# An antibody Fv against a Paracoccus RelE/ParE family toxin

An arginine projecting from a target loop was the most distinctive residue of this site, touched by both chains of the starting antibody. The target was a type II toxin-antitoxin system RelE/ParE family toxin from Paracoccus, possibly a single domain of it.

Target sequence: MGHILSEPAEEDYLQLYIEGVALFGRRQAEAYLDRLDRVLDLIGDNPLLGAVRGHLPGAPRSHLAGSHVILWDVAPDGTAFILRIRHQREDWQG

Starting Fv: VH: EVQLVQSGAEVKKPGASVKVSCKASGYTFTSHWMYWVRQAPGQGLEWIGEINPSDGITNFNEKFKSRATLTVDTSTSTAYLELSSLRSEDTAVYYCARYGKDDYWGQGTLVTVSS VL: DIQMTQSPSSLSASVGDRVTITCKASQNIFAELAWFQQKPGKAPKGLIRSAFKLLSGVPSRFSGSGSGTDFTLTISSLQPEDFATYYCQQNFGHTSTFGQGTKVEIK

Co-folded model of the target and the binder:
């Protein structure tokens, strides 16, 4: 088992880094992404973790990392396929 | 165009409960978290808790967790705060507010708890 | 349990003054901080989100800065309509906390 970032999720991750560096510097941006990486690893080890978001297309699973929500599906082989990484309160969920 | 319209003022006795409504219009109700804030006379703002109308998930200030209930009715686009076991220090104006890139607040609901 | 401490609790200023209000978090909240203005008898009005992103319709004399634990709201040239109470709000993780407020009064 483990996790794989989709192309949209890779883009979300990259934008968090770019914006974080521009907004509060590299050290803080990297600290935030380290927190995110630890949660991604947790999801990869426990792909059935988290709440199912039934109102979203495909009813993905979700988990909070800092102030961002990680959305994923579980592939047939048990891999966590990361769909999106979105700010929990900025409201773009779908 | 976005509006949050709250229910009218309430007067309650200690030990009672109050339920304040917040009717949303002008946007997709389930697309934004709703949160509740109160303000006692002459005091600052106090965050009570929040609810995601799409799935009913809630988070609370620990101070209120045992007495506050947040609910939504998606068919009427209305959020509710219920606060139980009222005490005089619960006298305040209660606001609903919507999270998002822009900020919207209800007009406030005065709840008076008198002995 | 994230505590937010504003400074000062009140200040007196004249129209045209530069006003600075600070907010300190008890732990790292990155940039998850908003600023609000409130006039007597009115609901609060959002000014800034994400520490420095100005909300729609807010005059450019308002600006926010900071990250981590130390944050600042600045009003570059105070106007008559800016006499109000200002609050910061942290939004990191599952909870939110307001600062105790800063009242800006006419000198």
């Amino acid at each position: 088992m483990g996790h794989i970032l989709s192309e949209p999720a890779e883009e979300d991750y990259l934008q968090l880094y770019i914006e974080g560096v521009a907004l509060f510097g590299r050290r803080q941006a990297e600290a935030y992404l380290d927190r995110l990486d630890r949660v991604l690893d947790l999801i990869g080890d426990n792909p059935l973790l988290g709440a199912v978001r039934g109102h979203l297309p495909g009813a993905p699973r979700s988990h909070l990392a800092g102030s961002h929500v990680i959305l994923w599906d579980v592939a047939p082989d048990g891999t966590a396929f990361i769909l999106r990484i979105r700010h929990q309160r900025e409201d773009w969920q779908g | 165009e976005v509006q949050l319209v709250q229910s009218g003022a309430e007067v309650k006795k200690p030990g009672a409960s109050v339920k304040v409504s917040c009717k949303a219009s002008g946007y997709t109700f389930t697309s934004h978290w709703m949160y509740w804030v109160r303000q006692a006379p002459g005091q600052g703002l106090e965050w009570i808790g929040e609810i995601n109308p799409s799935d009913g998930i809630t988070n609370f200030n620990e101070k209120f967790k045992s007495r506050a209930t947040l609910t939504v009715d998606t068919s009427t686009s209305t959020a509710y705060l219920e606060l139980s076991s009222l005490r005089s220090e619960d006298t305040a104006v209660y606001y609903c507010a919507r999270y998002g890139k822009d900020d919207y607040w209800g007009q406030g609901t005065l709840v008076t708890v008198s002995s | 349990d994230i505590q937010m401490t504003q400074s000062p609790s009140s200040l007196s200023a004249s129209v045209g003054d530069r006003v600075t209000i600070t907010c300190k978090a008890s732990q790292n909240i990155f940039a998850e901080l908003a600023w609000f203005q409130q006039k007597p008898g009115k609901a609060p009005k959002g000014l800034i989100r994400s520490a420095f992103k100005l909300l729609s319709g807010v005059p450019s004399r308002f600006s926010g800065s900071g990250s981590g634990t130390d944050f600042t709201l600045t009003i570059s040239s105070l106007q008559p309509e800016d006499f109000a109470t200002y609050y910061c709000q942290q939004n990191f993780g599952h909870t939110s906390t307001f600062g105790q407020g800063t009242k800006v009064e006419i000198k």

All structures were computer models, and their effects on binding were calculated rather than measured. Numbering runs sequentially along each chain, not by an antibody scheme. Binder residues are marked VH or VL, and unmarked residues belong to the target. Each step was compared with the template, the best design up to that point.

## The helical face and the Arg89 loop

Step 1 combined VH S31N with VL F30I. VH Ser31, in CDR-H1, had no stable contact, while VL Phe30, in CDR-L1, lay against the target's Ala31 and Tyr32. The pair was predicted to diminish binding greatly, and no reliable complex emerged. Isoleucine may have been a poor substitute for a flat ring on this helical surface, although the two changes were not separated.

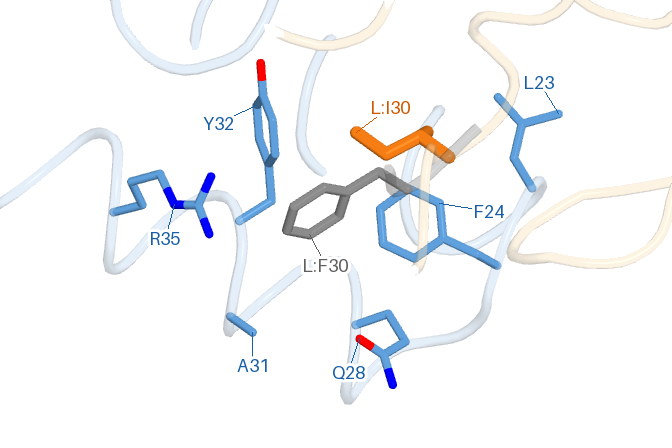
VL F30I near the target's Ala31 and Tyr32, with the old side chain in gray, the new one in orange and target residues in blue. In every panel, a dashed line is a polar contact in that particular model; some don't hold up in repeat predictions, and the text doesn't count them.

Step 2 introduced VL F52V+N91I+G93I. VL Phe52, in CDR-L2, rested on Leu23. In CDR-L3, VL Asn91 and VL Gly93 made backbone hydrogen bonds to the target's Ser67 and Arg89, and the glycine also bonded to Gln88. This variant was predicted to bind far worse and could not be placed with confidence. Branched side chains might have distorted a loop that relied on close backbone approach.

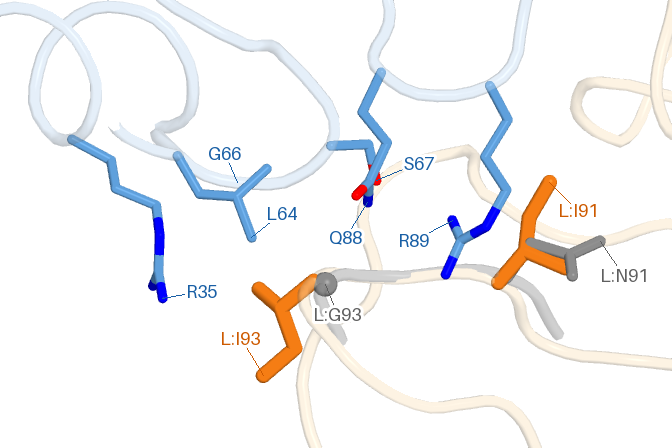
VL G93I and VL N91I beside the target's Ser67, Gln88 and Arg89.

In step 3, VH E50Q and VL N28Y replaced two polar partners: VH Glu50, in CDR-H2, formed a salt bridge with Arg89, and VL Asn28, in CDR-L1, hydrogen-bonded to Gln28. Predicted binding fell sharply, with no dependable pose. Glutamine cannot balance the arginine's charge, a plausible cause, though the bulky tyrosine could also have contributed.

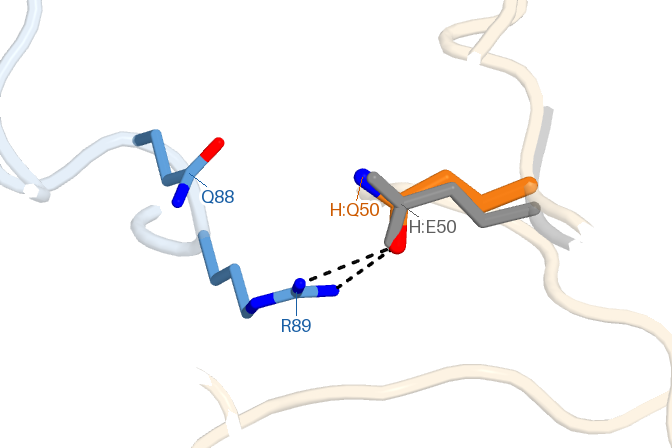
VH E50Q with the target's Gln88 and Arg89.

## CDR-H2 and the aromatic contacts

Step 4 paired VH D55I with VL F52T. VH Asp55, in CDR-H2, had a salt bridge to Arg53, and VL Phe52 covered Leu23. The variant was predicted to bind worse, and its placement was uncertain. Threonine offers a leucine little nonpolar surface, and isoleucine may have suited the VH loop poorly; either could account for the result.

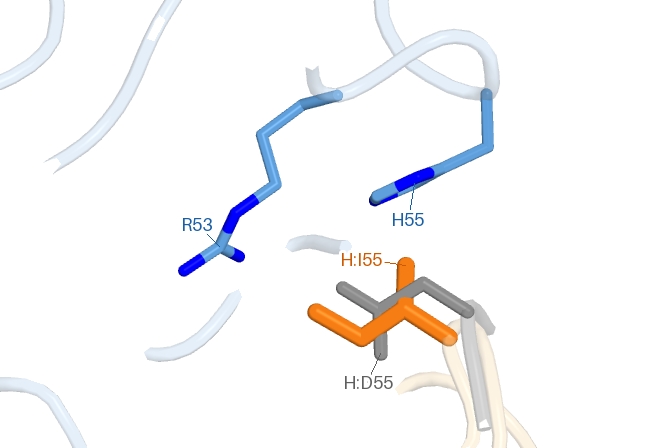
VH D55I near the target's Arg53 and His55.

Step 5 tested VH D55N+G100Q, altering the same Arg53 partner and a CDR-H3 glycine that only grazed Arg89. These changes were predicted to diminish binding severely. No convincing complex was obtained, so the cause remained open, but a glutamine may have needed room that the glycine had left free.

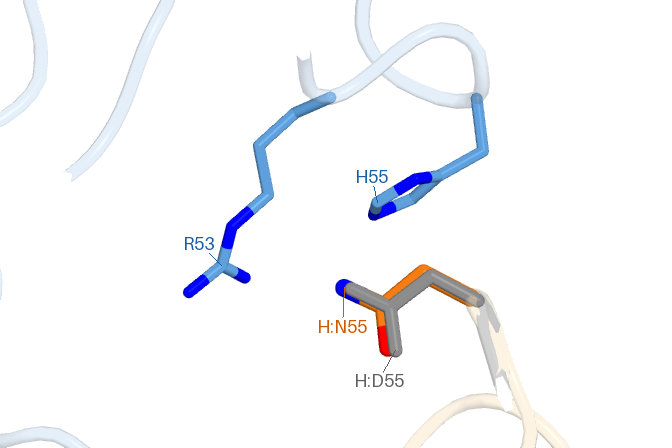
VH D55N alongside the target's Arg53 and His55.

Step 6 brought together VH Y99F and VL N91F+F92W. VH Tyr99, in CDR-H3, leaned on Arg89, VL Asn91 bonded through the backbone to Ser67 and Arg89, and VL Phe92 lay against Arg35 and Gly66. The combination was predicted to boost binding and became the template.

VL Phe91 kept the backbone bonds and added packing on Arg89 and the target's Trp92. That tryptophan also met VH Phe99 and framework VL Arg49, while the larger VL Trp92 extended to Tyr32. VL Arg49 lost its salt bridge to Glu90, and VH Trp33 no longer packed on Arg89. Broader aromatic burial probably outweighed these losses, though no single change could be credited.

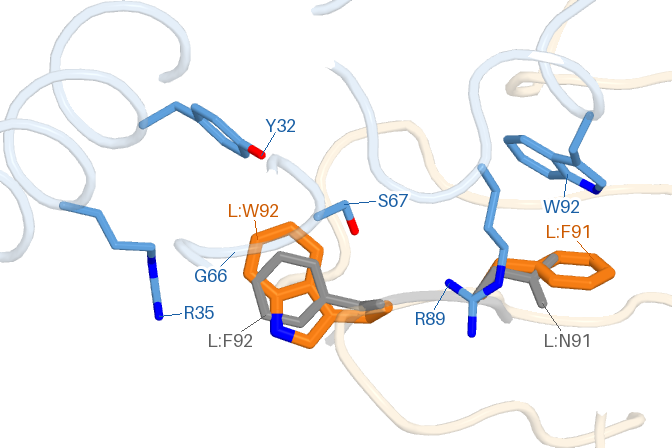
VL F92W and VL N91F among the target's Tyr32, Arg35, Arg89 and Trp92.

Step 7 made one change, VH D55G, at the aspartate paired with Arg53. The design was predicted to bind better and was carried forward. The glycine only brushed His55. Elsewhere, VH Tyr35 settled against Arg89, VL Thr95 gained a backbone hydrogen bond to it, and Arg35 exchanged contact with VL Trp92 for VL Phe30. The salt bridge was evidently dispensable in the model, so its loss alone was unlikely to explain steps 4 and 5. Glycine's flexibility may have let the Fv seat more comfortably.

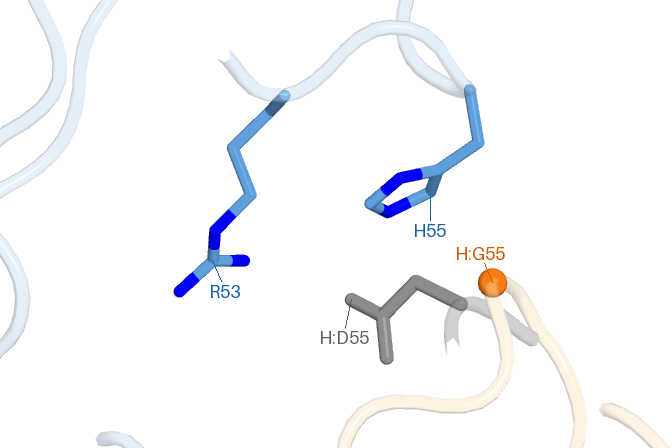
VH D55G next to the target's Arg53 and His55.

## CDR-L2 and Leu23

Step 8 applied VL S50Q+F52L. VL Ser50 had only glancing contact with the target's Leu23, Trp92 and Gln93, and VL Phe52 sat on Leu23. The pair was predicted to boost binding, and the template took on both changes. Each new side chain packed on Leu23. VH Tyr35 traded its packing on Arg89 for a hydrogen bond, and both bonded to and packed on the target's Trp92, while the VL Thr95 bond disappeared. The longer glutamine and the nonpolar leucine probably enclosed Leu23 more fully together.

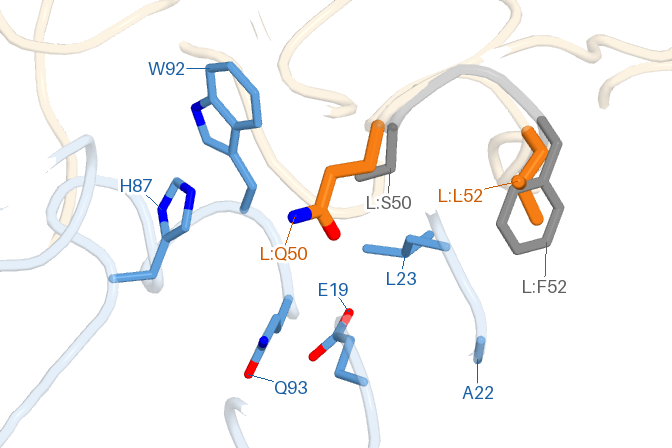
VL S50Q and VL F52L near the target's Glu19, Leu23 and Trp92.

## CDR-L3 and its neighbors

Step 9 joined VH G100Y to VL W92E. VH Gly100 lightly touched the target's Asp91 and Trp92, and VL Trp92 now spanned Tyr32, Arg35 and Gly66. The variant was predicted to bind much worse, with no trustworthy pose. Glutamate could in principle pair with Arg35 but lacks the indole's broad surface, and tyrosine may have crowded CDR-H3.

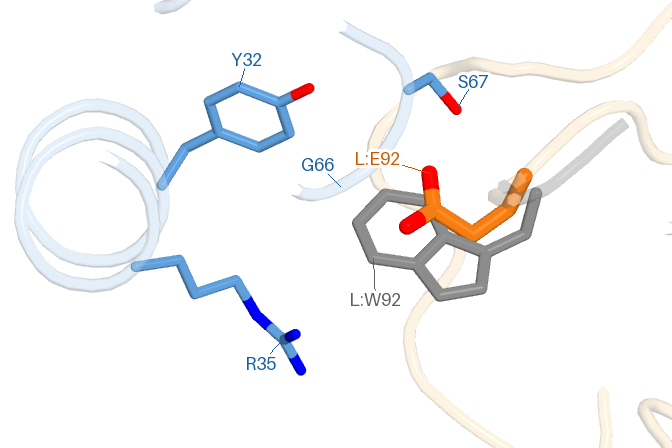
VL W92E overlaid on the template's pose, near the target's Tyr32, Arg35 and Gly66.

Step 10 comprised VL F30V+Q50I+G93L. In the template, VL Phe30 contacted Phe24, Gln28 and Tyr32, VL Gln50 lay on Leu23, and VL Gly93 made backbone bonds to Ser67 and Gln88. A steep loss of binding was predicted, and the complex was poorly defined. A smaller side chain against the helix and a larger one in the close-fitting loop were both plausible causes.

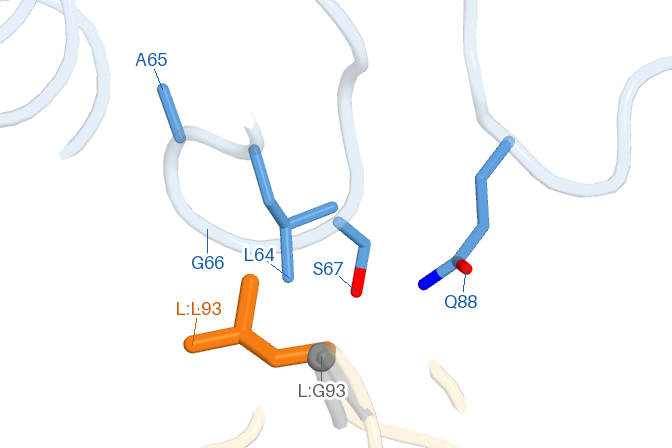
VL G93L superposed on the template's pose, beside the target's Gly66, Ser67 and Gln88.

For step 11, VH K101E accompanied VL F91H+W92F. VH Lys101, in CDR-H3, shared a main-chain hydrogen bond with the target's Trp92. VL Phe91 packed on that residue and Arg89, with backbone bonds to Ser67 and Arg89, and VL Trp92 covered Tyr32, Arg35 and Gly66. The set was predicted to diminish binding greatly.

The Fv shifted. VH Glu101 had no lasting contact, VL His91 only skimmed Ser67 and Arg89, and VL Phe92 fell short of Tyr32. VH Trp33 lost a backbone bond to Asp91, and VH Tyr35 left the target's Trp92. New packing of VH Tyr35 on Arg89 and VL Phe30 on Ala31 apparently could not offset the looser hold on that tryptophan.

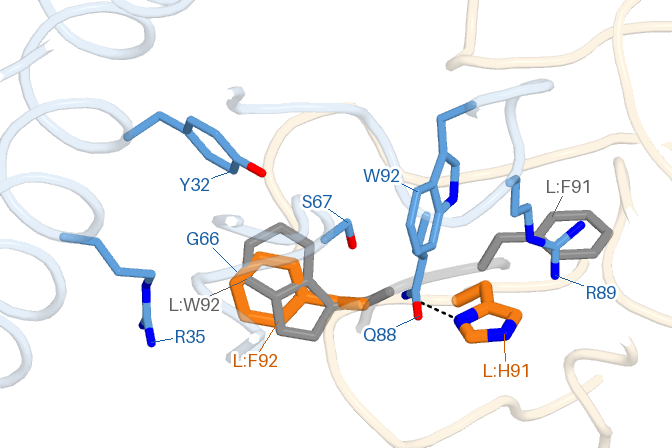
VL W92F and VL F91H with the target's Tyr32, Arg35, Arg89 and Trp92.

## CDR-L1 and the adjoining contacts

Step 12 made VL F30D+R49F+K53A. VL Phe30 lay on Phe24, Gln28 and Tyr32, VL Arg49 flanked the target's Trp92, and VL Lys53, in CDR-L2, formed a salt bridge with Glu19. Far weaker binding was predicted, without a credible pose. Placing a charge against aromatic residues while removing an ion pair probably cost more than the new phenylalanine could supply.

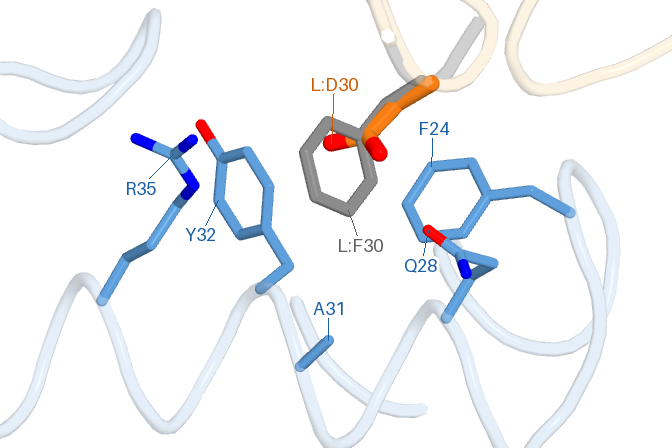
VL F30D mapped onto the template's pose, near the target's Phe24, Gln28 and Tyr32.

Step 13 tried VL E32L+G93K. VL Glu32, in CDR-L1, packed on Ser67 and His87 and hydrogen-bonded to the histidine, while VL Gly93 bonded to Ser67 and Gln88. The design was predicted to bind far worse, and its orientation was unresolved. Leucine cannot make the side-chain bond, and lysine may have been too bulky for the glycine's position.

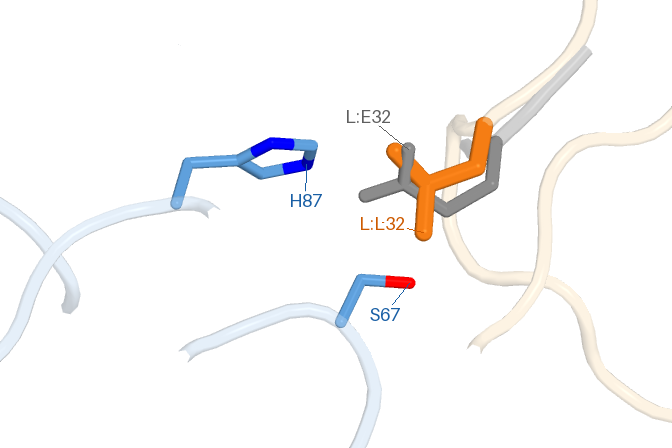
VL E32L shown in the template's pose, with the target's Ser67 and His87.

In step 14, VL E32N+F91H+T95R altered the His87 partner, the ring against the target's Arg89 and Trp92, and a CDR-L3 threonine at the edge of Arg89. Together they were predicted to diminish binding sharply, leaving no reliable arrangement. Asparagine might not have reached His87, histidine is more polar than phenylalanine, and the added arginine could have repelled Arg89.

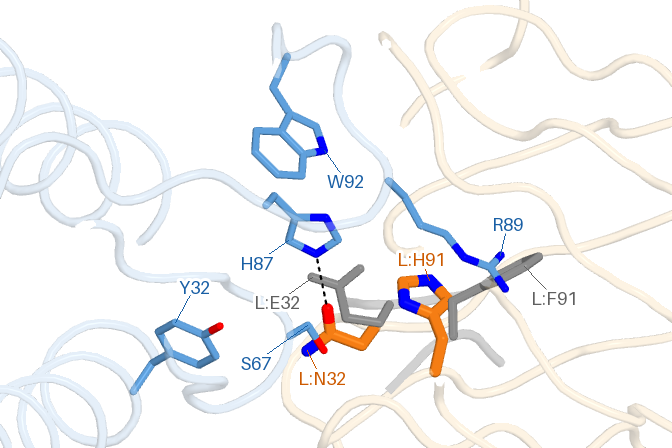
VL F91H and VL E32N near the target's His87, Arg89 and Trp92.

Step 15 changed only VL F30M, replacing the ring that met Phe24, Gln28 and Tyr32. The variant was predicted to bind much worse and could not be positioned confidently. Since methionine is also large and nonpolar, this isolated change suggested a need for a rigid aromatic face, consistent with the variants carrying isoleucine, valine or aspartate there.

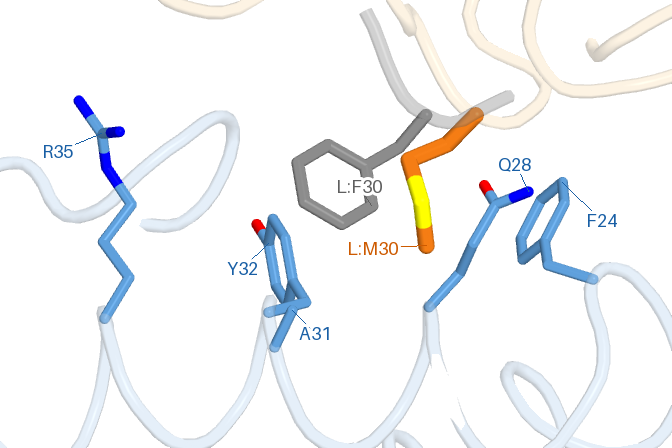
VL F30M beside the target's Phe24, Gln28 and Tyr32.

## The complete interface

The best design came from step 8 and carried VH D55G+Y99F and VL S50Q+F52L+N91F+F92W. It was predicted to bind far better than the starting Fv, with a confidently modelled interface.

Final Fv: VH: EVQLVQSGAEVKKPGASVKVSCKASGYTFTSHWMYWVRQAPGQGLEWIGEINPSGGITNFNEKFKSRATLTVDTSTSTAYLELSSLRSEDTAVYYCARFGKDDYWGQGTLVTVSS VL: DIQMTQSPSSLSASVGDRVTITCKASQNIFAELAWFQQKPGKAPKGLIRQALKLLSGVPSRFSGSGSGTDFTLTISSLQPEDFATYYCQQFWGHTSTFGQGTKVEIK

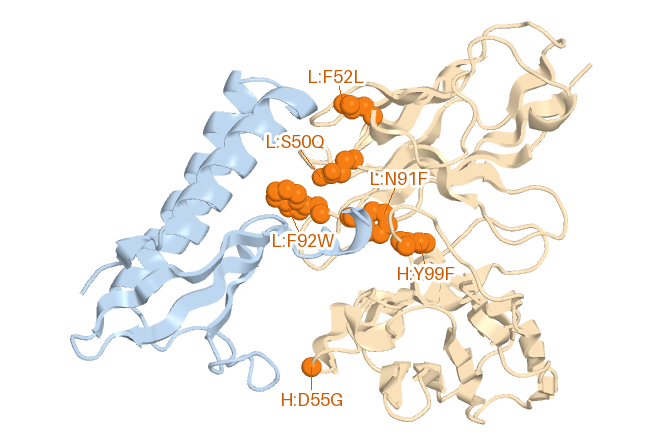
The whole final complex, with the target in pale blue, the binder in pale orange and side chains that differ from the start as orange spheres.

The predictions favored surrounding the target's Arg89 and Trp92 with aromatic side chains at VL 91, VH 99 and VH 35, with VH Glu50 balancing the arginine's charge. On the helical face they favored phenylalanine at VL 30, tryptophan at VL 92, and glutamine and leucine at VL 50 and 52 around Leu23. Glycine was preferred to aspartate at VH 55, despite the nearby Arg53.

The clearest change to avoid was loss of the ring at VL 30. On weaker evidence from combined changes, the predictions also argued against adding side chains at VL Gly93 or VH Gly100, placing histidine at VL 91, and removing the polar pairings of VL Glu32 with His87 and VL Lys53 with Glu19.